The target is a 7,8-dihydroneopterin aldolase/epimerase/oxygenase from an unclassified Nitratiruptor, a member of an enzyme family known from folate biosynthesis. The site is a helical face with a neighbouring strand, and the binder is a 121-residue nanobody.

Target sequence: MEYTIRLEQLYFDAIIGILPQERSNPQPLEIFLEVVYEKKEDFVDYALLETLILHHFQERRFQLLEEALEETLFLIKKRFPSVKKATMRIKKPTILSHCVPSVSLSLNFS

Starting nanobody: QVQLQESGGGLVQAGGSLRLSCAASGRTNHIIEMGWYRQAPGKERELVATIDVEDTLKYADSVRGRFTIARDNAKNTVYLQMNSLNPEDTAVYYCNAKRIFNRRGGTEDYWGQGTQVTVSS

Predicted complex (target, then binder):
């Protein structure tokens, strides 16, 4: 049986980006995650997904959003082998004056 | 806010094995690392082994190859399998959990009460 987990509006501050002020000042991020997995004997714990994402961003201090997306989705697959598909979107709500930029990635691990 | 319940300590002959267990309860969301430290009489507390939420392992050089840390399916419990014990492993073993408490990644540590491991020659 196939299940979908969503983390909607995951908020935290992180060092991310290439601009000088981004390298030294944490900025708020808003993250969406959707994970599709096939449940057999285990399940994907959404509290653990939250903790994993938060820890990884704090440790890696990513420069590129694309790098953050790629590494985090592969980390999720590695930690939860039953995951079949995952989509993540990262928003930087405060970096621009007139809009909220975002980047997303969808991977199919089947 | 996090309570750590240790078990598995005791007296063992040199060359023997023990398995320590530590279960976390209470506010266990956002625990990012758990592990074991030890303190022998007259010595400073030292790291023995840790495992983080990404399954990254750390071991003290003195226990590498003899001790194994693992996390079970509950992820709130860690085990320390201690093999080939020698008298220098005699110490109080403390469970530690590191938890993120704010949105900027600030951390705080929680400690168990300690469990005595005594290795007789």
């Amino acid at each position: 049986m196939e299940y979908t987990i969503r983390l909607e509006q995951l908020y935290f501050d992180a060092i991310i980006g290439i601009l000088p002020q981004e390298r030294s000042n944490p900025q708020p991020l808003e993250i969406f995650l959707e994970v599709v997995y096939e449940k057999k004997e285990d399940f994907v714990d959404y509290a653990l997904l939250e903790t994993l994402i938060l820890h990884h961003f704090q440790e890696r201090r990513f420069q590129l959003l694309e790098e953050a997306l790629e590494e985090t989705l592969f980390l999720i697959k590695k930690r939860f082998p039953s995951v079949k598909k995952a989509t993540m979107r990262i928003k930087k709500p405060t970096i621009l004056s007139h809009c909220v930029p975002s980047v997303s990635l969808s991977l199919n691990f089947s | 806010q996090v309570q750590l319940q240790e078990s598995g300590g005791g007296l063992v002959q040199a060359g023997g094995s023990l398995r320590l267990s530590c279960a976390a309860s209470g506010r266990t969301n956002h625990i990012i690392e758990m592990g074991w430290y030890r303190q022998a009489p007259g010595k400073e507390r030292e790291l023995v082994a840790t495992i983080d939420v990404e399954d990254t392992l750390k071991y003290a050089d003195s226990v590498r190859g003899r001790f194994t840390i693992a996390r079970d399916n509950a992820k709130n419990t860690v085990y320390l399998q201690m093999n080939s014990l020698n008298p220098e492993d005699t110490a109080v073993y403390y469970c530690n959990a590191k938890r993120i408490f704010n949105r900027r990644g600030g951390t705080e540590d929680y400690w168990g009460q300690g469990t005595q491991v005594t290795v007789s020659s």

Numbering runs sequentially along each chain and follows no antibody scheme. All structures and effects here come from a structural model, so they are plausible predictions that have not been tested experimentally.

At the start, the binder's CDR1 lies against target E50, T51 and H55. CDR2 covers target L52, H55, H56 and L75 and pairs with R79, while CDR3 reaches target L54, D13 and P26. Each round makes substitutions in the baseline, the best design so far, and is compared with it.

## Round 1: CDR2 and CDR3

V53I+R103K leaves predicted affinity essentially unchanged. The larger I53 keeps valine's packing on target L52 and H55, adds L48 and T51, and makes a backbone hydrogen bond to R79. Binder K103 retains the backbone pairing with target D13 and packs on F12, but gives up arginine's salt bridge to D13. Gains and losses may cancel, and the starting design remains the baseline.

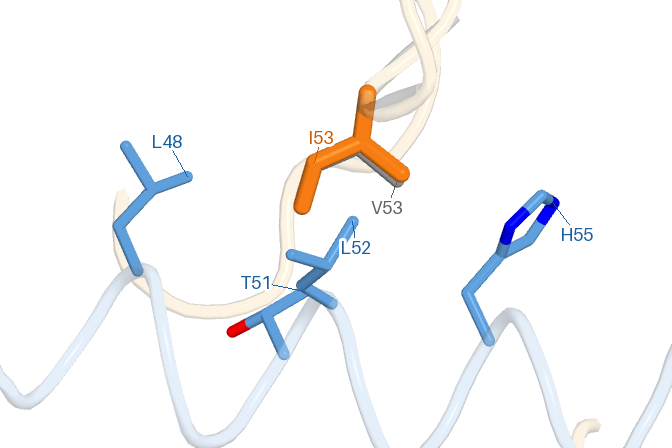
V53I beside target L48, T51, L52 and H55, with the old side chain gray, the new one orange and target residues blue, as in all the close-ups. The close-ups each come from a single predicted structure, whose polar contacts are dashed; the discussion ignores those that don't recur across predictions.

## Round 2: CDR2 and CDR3

With E54L+G105A, predicted affinity decreases sharply. Binder E54 hydrogen-bonds to target H55 and H56 and packs on L75, whereas G105 only grazes target Q58. Leucine cannot make those side-chain hydrogen bonds, and alanine restricts a flexible backbone. Either could matter, but the model cannot place this variant reliably, and it is dropped.

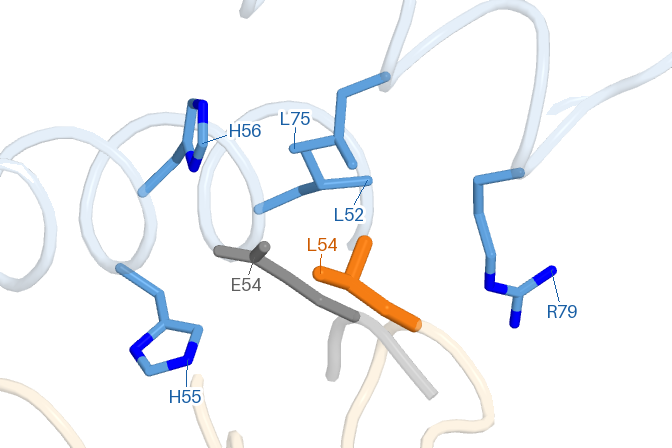
E54L with target L52, H55, H56, L75 and R79.

## Round 3: CDR2 and CDR3

E54P+R104S+G105D brings a large decrease in predicted affinity. Proline removes the binder's hydrogen bonds from position 54 to the target histidines and constrains CDR2. Serine cannot replace the salt bridge from binder R104 to target D13, and the new aspartate adds negative charge nearby. No dependable pose emerges to separate these effects, and the baseline stands.

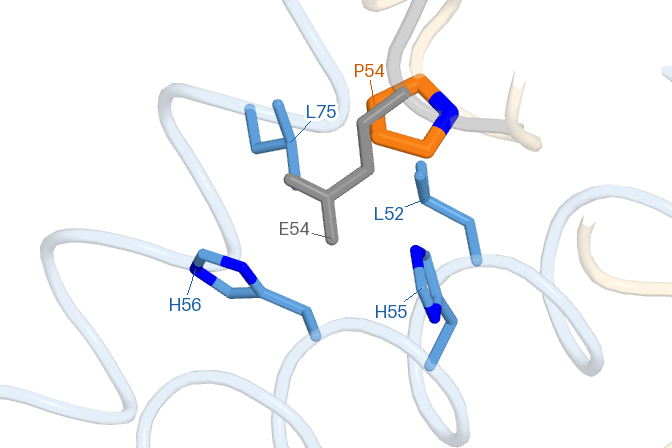
E54P among target L52, H55, H56 and L75.

## Round 4: CDR1 and CDR2

Predicted affinity decreases with I32H+E54Y. Binder H32 packs on target H55 as isoleucine does. Y54 lies against target L52, H55, H56 and L75, but trades glutamate's hydrogen bonds to the histidines for one to the H56 backbone. Binder H30 also loses its hold on target T51, though it picks up L54. The rings fit, perhaps at the expense of better polar contacts, and neither is kept.

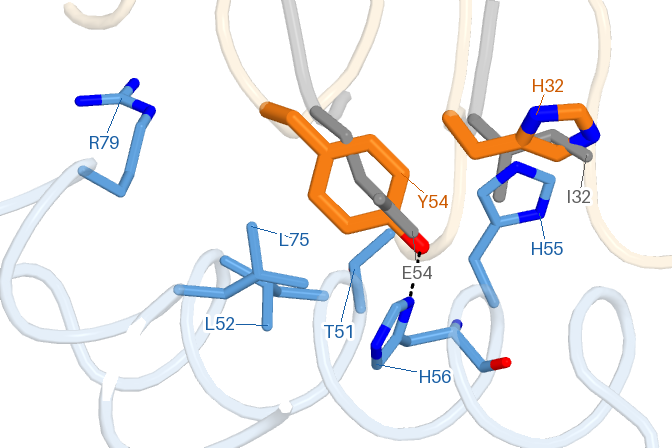
E54Y and I32H against target T51, L52, H55, H56, L75 and R79.

## Round 5: CDR3

R103Y+R104Y makes predicted affinity decrease steeply. In the baseline, both binder arginines form salt bridges with target D13, and R103 also pairs with its backbone. Tyrosines leave that acid without a positive partner, which is a likely cost, although the variant's pose is too uncertain to confirm it. Both arginines stay.

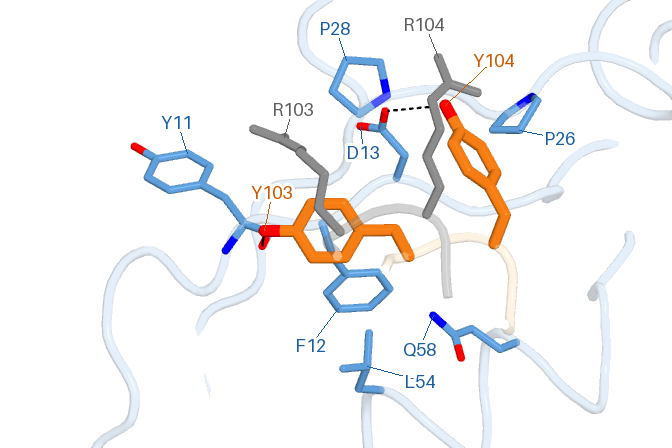
R103Y and R104Y near target Y11, F12, D13, P26, P28, L54 and Q58.

## Round 6: CDR2 and CDR3

For E54K+R104S+G105D, the decrease in predicted affinity is large. Lysine reverses the charge beside target H55 and H56, while the CDR3 substitutions again remove a salt bridge to target D13 and add an acid. The model finds no convincing arrangement. Since the same CDR3 pair appears in round 3, this says little about lysine itself, and nothing is carried forward.

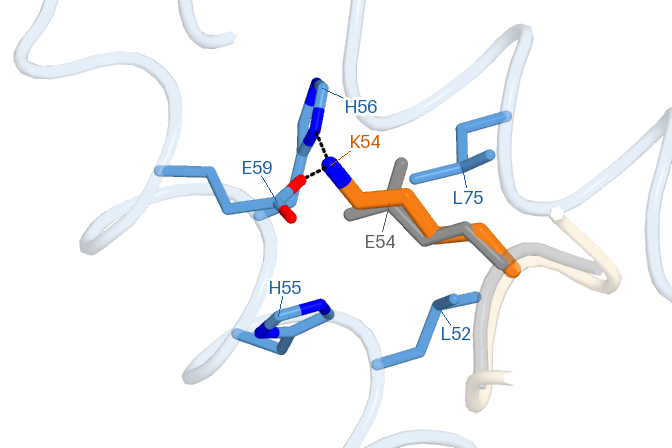
E54K with target L52, H55, H56, E59 and L75.

## Round 7: CDR1 and CDR3

I32S+R103K increases predicted affinity. The small S32 still touches target H55, and binder D52 now packs on that histidine too, while V53 gains target T51. K103 exchanges the salt bridge to target D13 for packing on F12 and preserves the backbone pairing. R103K also appears in the neutral round 1, so serine may be letting the loops settle closer, but neither substitution is tested alone. This design becomes the baseline.

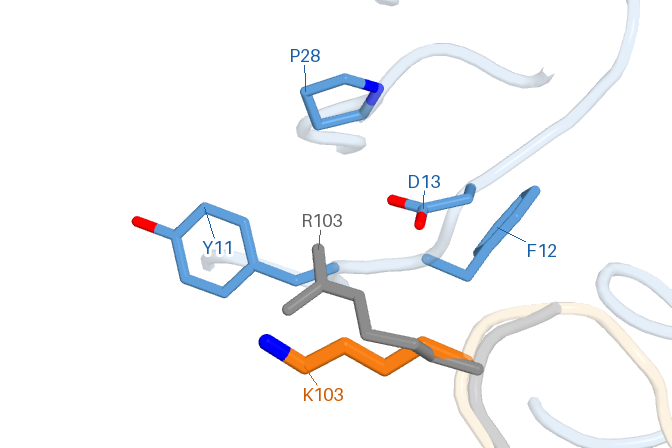
R103K beside target Y11, F12, D13 and P28.

## Round 8: CDR1 and CDR3

Under I31K+I100W, predicted affinity decreases greatly. Binder I31 has only a glancing contact with target T51, while I100 rests on target L54. Tryptophan may be too bulky against that helix, and lysine introduces a charge with no obvious partner. Without a trustworthy pose these remain inferences, and both isoleucines are retained.

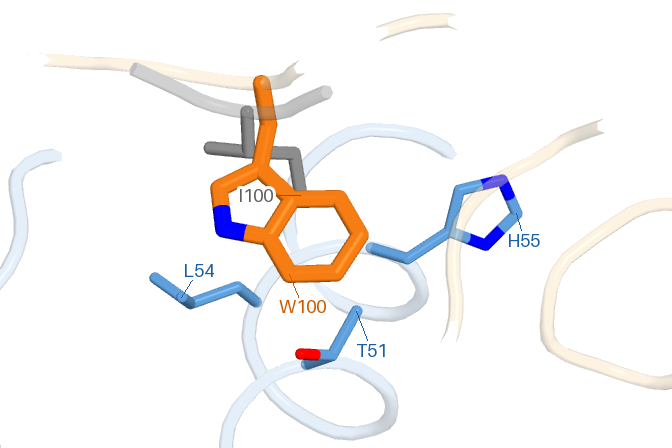
I100W, with the variant laid onto the earlier design's pose, near target T51, L54 and H55.

## Round 9: CDR2 and CDR3

E54D+G105R produces a steep decrease in predicted affinity. Aspartate keeps the charge of binder E54 but is a carbon shorter, so it may fail to reach target H55 and H56 while packing on L52 and L75. Arginine puts a long, charged side chain where glycine just brushes target Q58. The binder's placement becomes unreliable, and the pair is discarded.

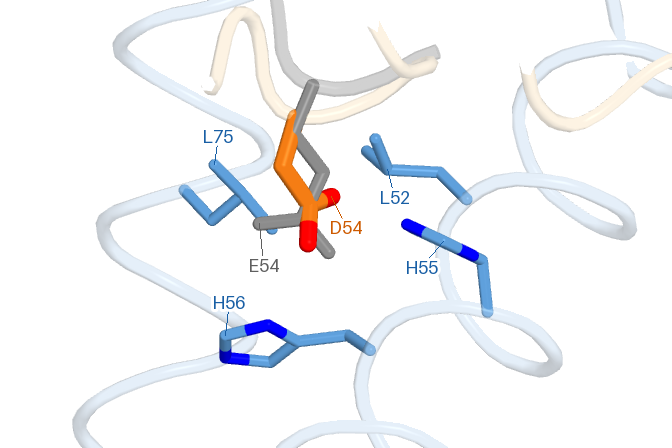
E54D among target L52, H55, H56 and L75.

## Round 10: CDR2

Predicted affinity decreases heavily with V53T+E54M. Threonine introduces a hydroxyl where binder V53 packs on target T51, L52 and H55. Methionine has the length of glutamate but cannot reproduce its hydrogen bonds to the target histidines. Each position may thus have unsuitable polarity, though no clear pose is available to check. The baseline is unchanged.

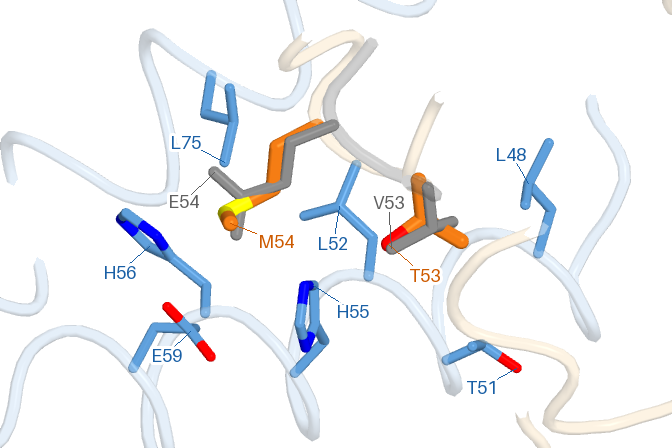
E54M and V53T with target L48, T51, L52, H55, H56, E59 and L75.

## Round 11: CDR1 and CDR2

With H30G+E54R, predicted affinity increases. Binder R54 keeps the packing on target L52, H55, H56 and L75, still hydrogen-bonds to H56, and extends to E59. It loses glutamate's hydrogen bond to target H55, but binder D52 now supplies one. G30 gives up histidine's contacts with target E50 while keeping the backbone bond to T51.

Arginine's long stem and polar tip seem well matched to leucines bordered by histidines and an acid, although glycine may share the credit. Both substitutions enter the baseline.

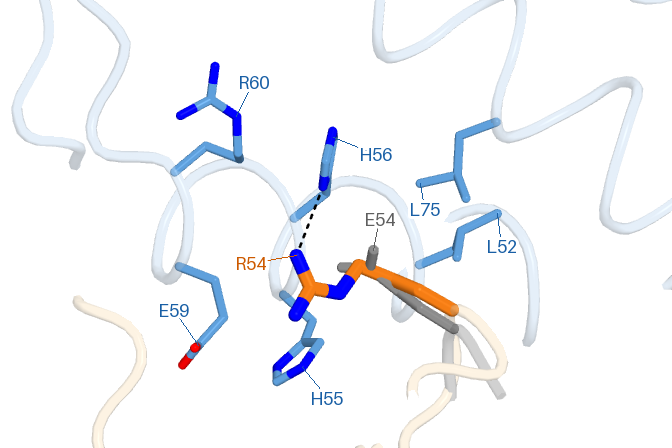
E54R alongside target L52, H55, H56, E59, R60 and L75.

## Round 12: CDR2 and CDR3

V53E+R104Q decreases predicted affinity by a wide margin. The binder adopts a different pose in which neither new residue holds a stable contact. Glutamate would place a charge against target L48 and L52, where valine packs, and glutamine cannot form arginine's salt bridge to target D13. Either could upset the original arrangement, and neither is kept.

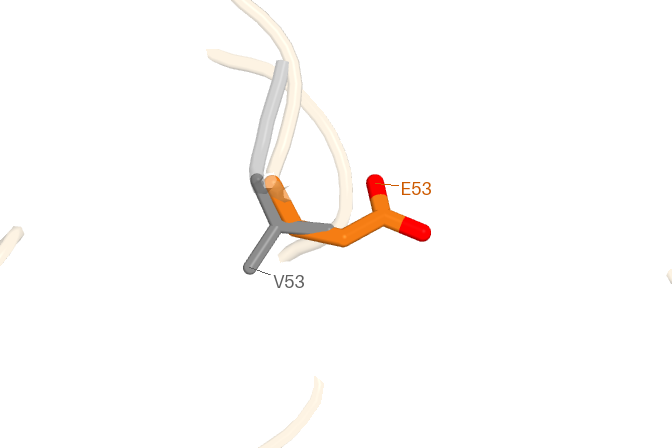
V53E, with the old binder laid onto the new pose and no target residue close enough to draw.

## Round 13: CDR1, CDR2 and CDR3

A large decrease in predicted affinity follows S32N+D52Y+R104K. Binder S32 and D52 both sit against target H55, with D52 hydrogen-bonded to it, so enlarging both may crowd the histidine. Lysine preserves the positive charge facing target D13, though with different geometry. The model cannot settle on a pose, and the baseline holds.

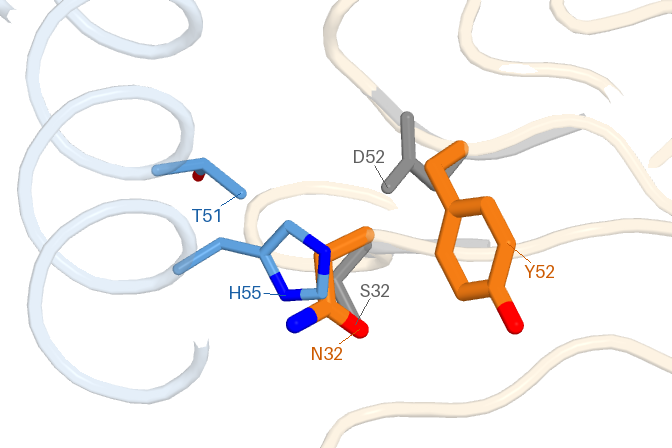
S32N and D52Y, with the variant laid onto the earlier design's pose, beside target T51 and H55.

## Round 14: CDR3

R104H+G105H decreases predicted affinity. Binder H105 packs on target Q58 and N102 gains target L54, but H104 only skims target D13, where arginine packs and forms a salt bridge. Position 105 evidently has room for a side chain, yet the added packing seems not to repay the lost charge pair. The variant is set aside.

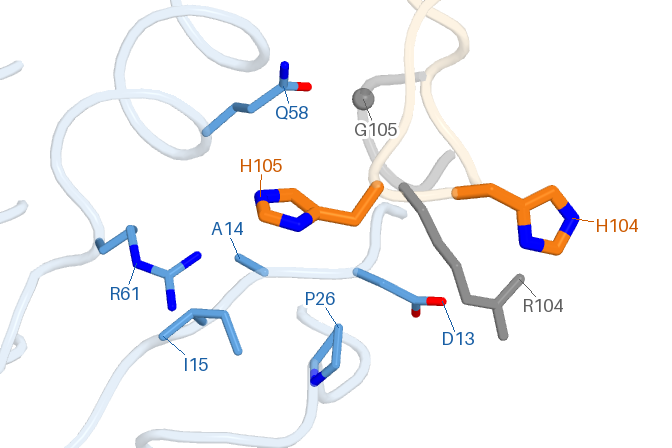
G105H and R104H near target D13, A14, I15, P26, Q58 and R61.

## Round 15: CDR1 and CDR3

Predicted affinity decreases with I31T+R104Y. Binder position 31 remains in only faint contact with target T51. Y104 still packs on target D13 but cannot form the salt bridge. That is the clearest change at the interface and suggests that packing alone is a poor replacement, although threonine could affect CDR1 indirectly. The baseline stays.

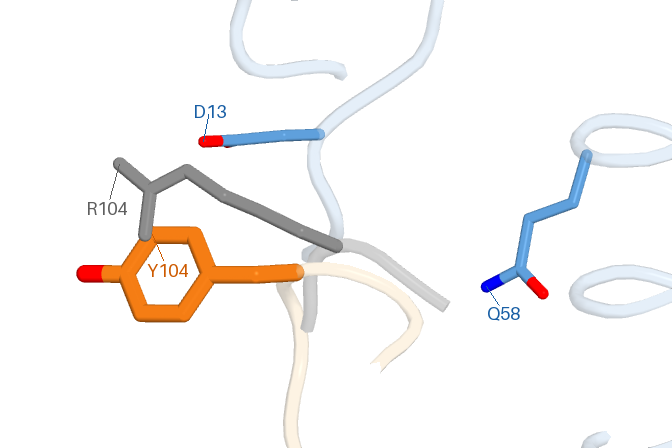
R104Y with target D13 and Q58.

## Round 16: CDR1 and CDR2

For S32H+V53I+D55Q, predicted affinity decreases sharply. Binder H32 gains a hydrogen bond to target H55, and R54 gains a salt bridge to target E59. However, I53 lacks valine's packing on target L48 and its backbone bond to R79, while Q55, like the aspartate here, hardly contacts R79. Binder R54 also loses target L52 and its hydrogen bond to H56, and K103 loses its backbone pairing with target D13. The extra bulk may shift the whole binder, and all three substitutions are dropped.

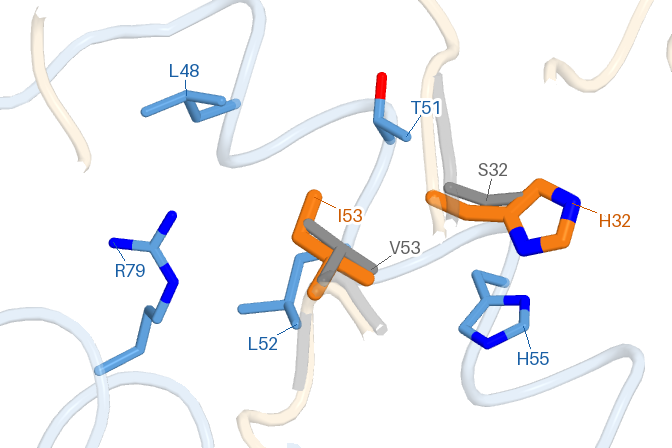
V53I and S32H against target L48, T51, L52, H55 and R79.

## Round 17: CDR2 and CDR3

T56I+G105L+D109N increases predicted affinity. Where glycine only brushes target Q58, binder L105 packs on F12, L54 and Q58 and makes a backbone hydrogen bond to Q58. Binder V53 regains target T51, while R104 loses its packing on target D13. Positions 56 and 109 make no lasting target contact before or after, so leucine filling a hydrophobic patch between strand and helix is the likeliest explanation, though it is not isolated. All three are kept.

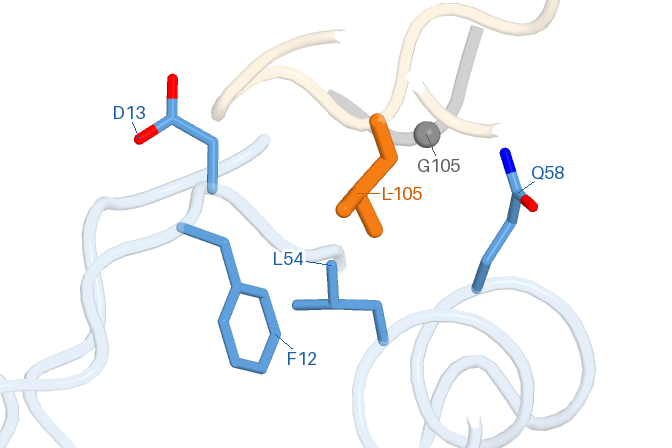
G105L among target F12, D13, L54 and Q58.

## The resulting design

The round 17 design is the best overall and carries H30G+I32S+E54R+T56I+R103K+G105L+D109N. Its predicted affinity is far above that of the starting nanobody, and its interface is modelled with confidence.

Final nanobody: QVQLQESGGGLVQAGGSLRLSCAASGRTNGISEMGWYRQAPGKERELVATIDVRDILKYADSVRGRFTIARDNAKNTVYLQMNSLNPEDTAVYYCNAKRIFNKRLGTENYWGQGTQVTVSS

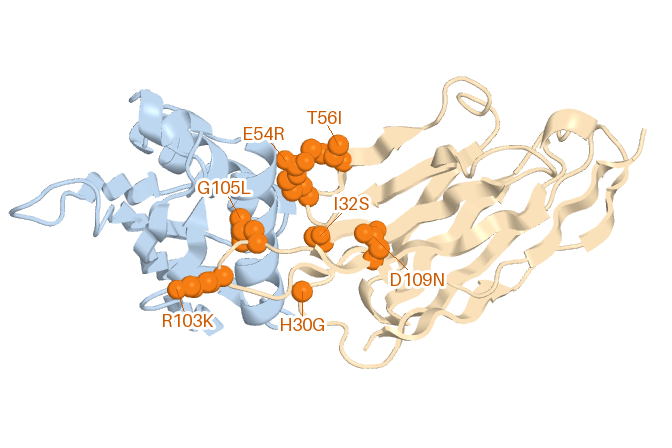
The whole final complex, with the target pale blue, the binder pale orange and side chains that differ from the start as orange spheres.

## What the target wants

The predictions favor a binder that surrounds target H55, with a small residue at 32, a hydrogen-bonding aspartate at 52 and a compact hydrophobic residue at 53 that also covers target L48 and L52. Binder position 54 suits a long side chain with a polar tip, best seen with arginine, which packs on target L52 and L75 and hydrogen-bonds to H56. Binder D55 provides an acidic partner for target R79.

In CDR3, the predictions favor aliphatic side chains at 100 and 105 around target L54, with the latter reaching F12, and a backbone at 103 that pairs with target D13. Binder R104 is worth keeping, since every variant replacing it has lower predicted affinity, although it is not among the final design's main contacts.

They argue against crowding target H55 from binder positions 32 and 52, a polar or charged residue at 53, a short or nonpolar one at 54, great bulk at 100 and charge at 105. Because substitutions always come in groups, these are inferred tendencies, and an added contact appears to help only when the existing packing and backbone pairing largely survive.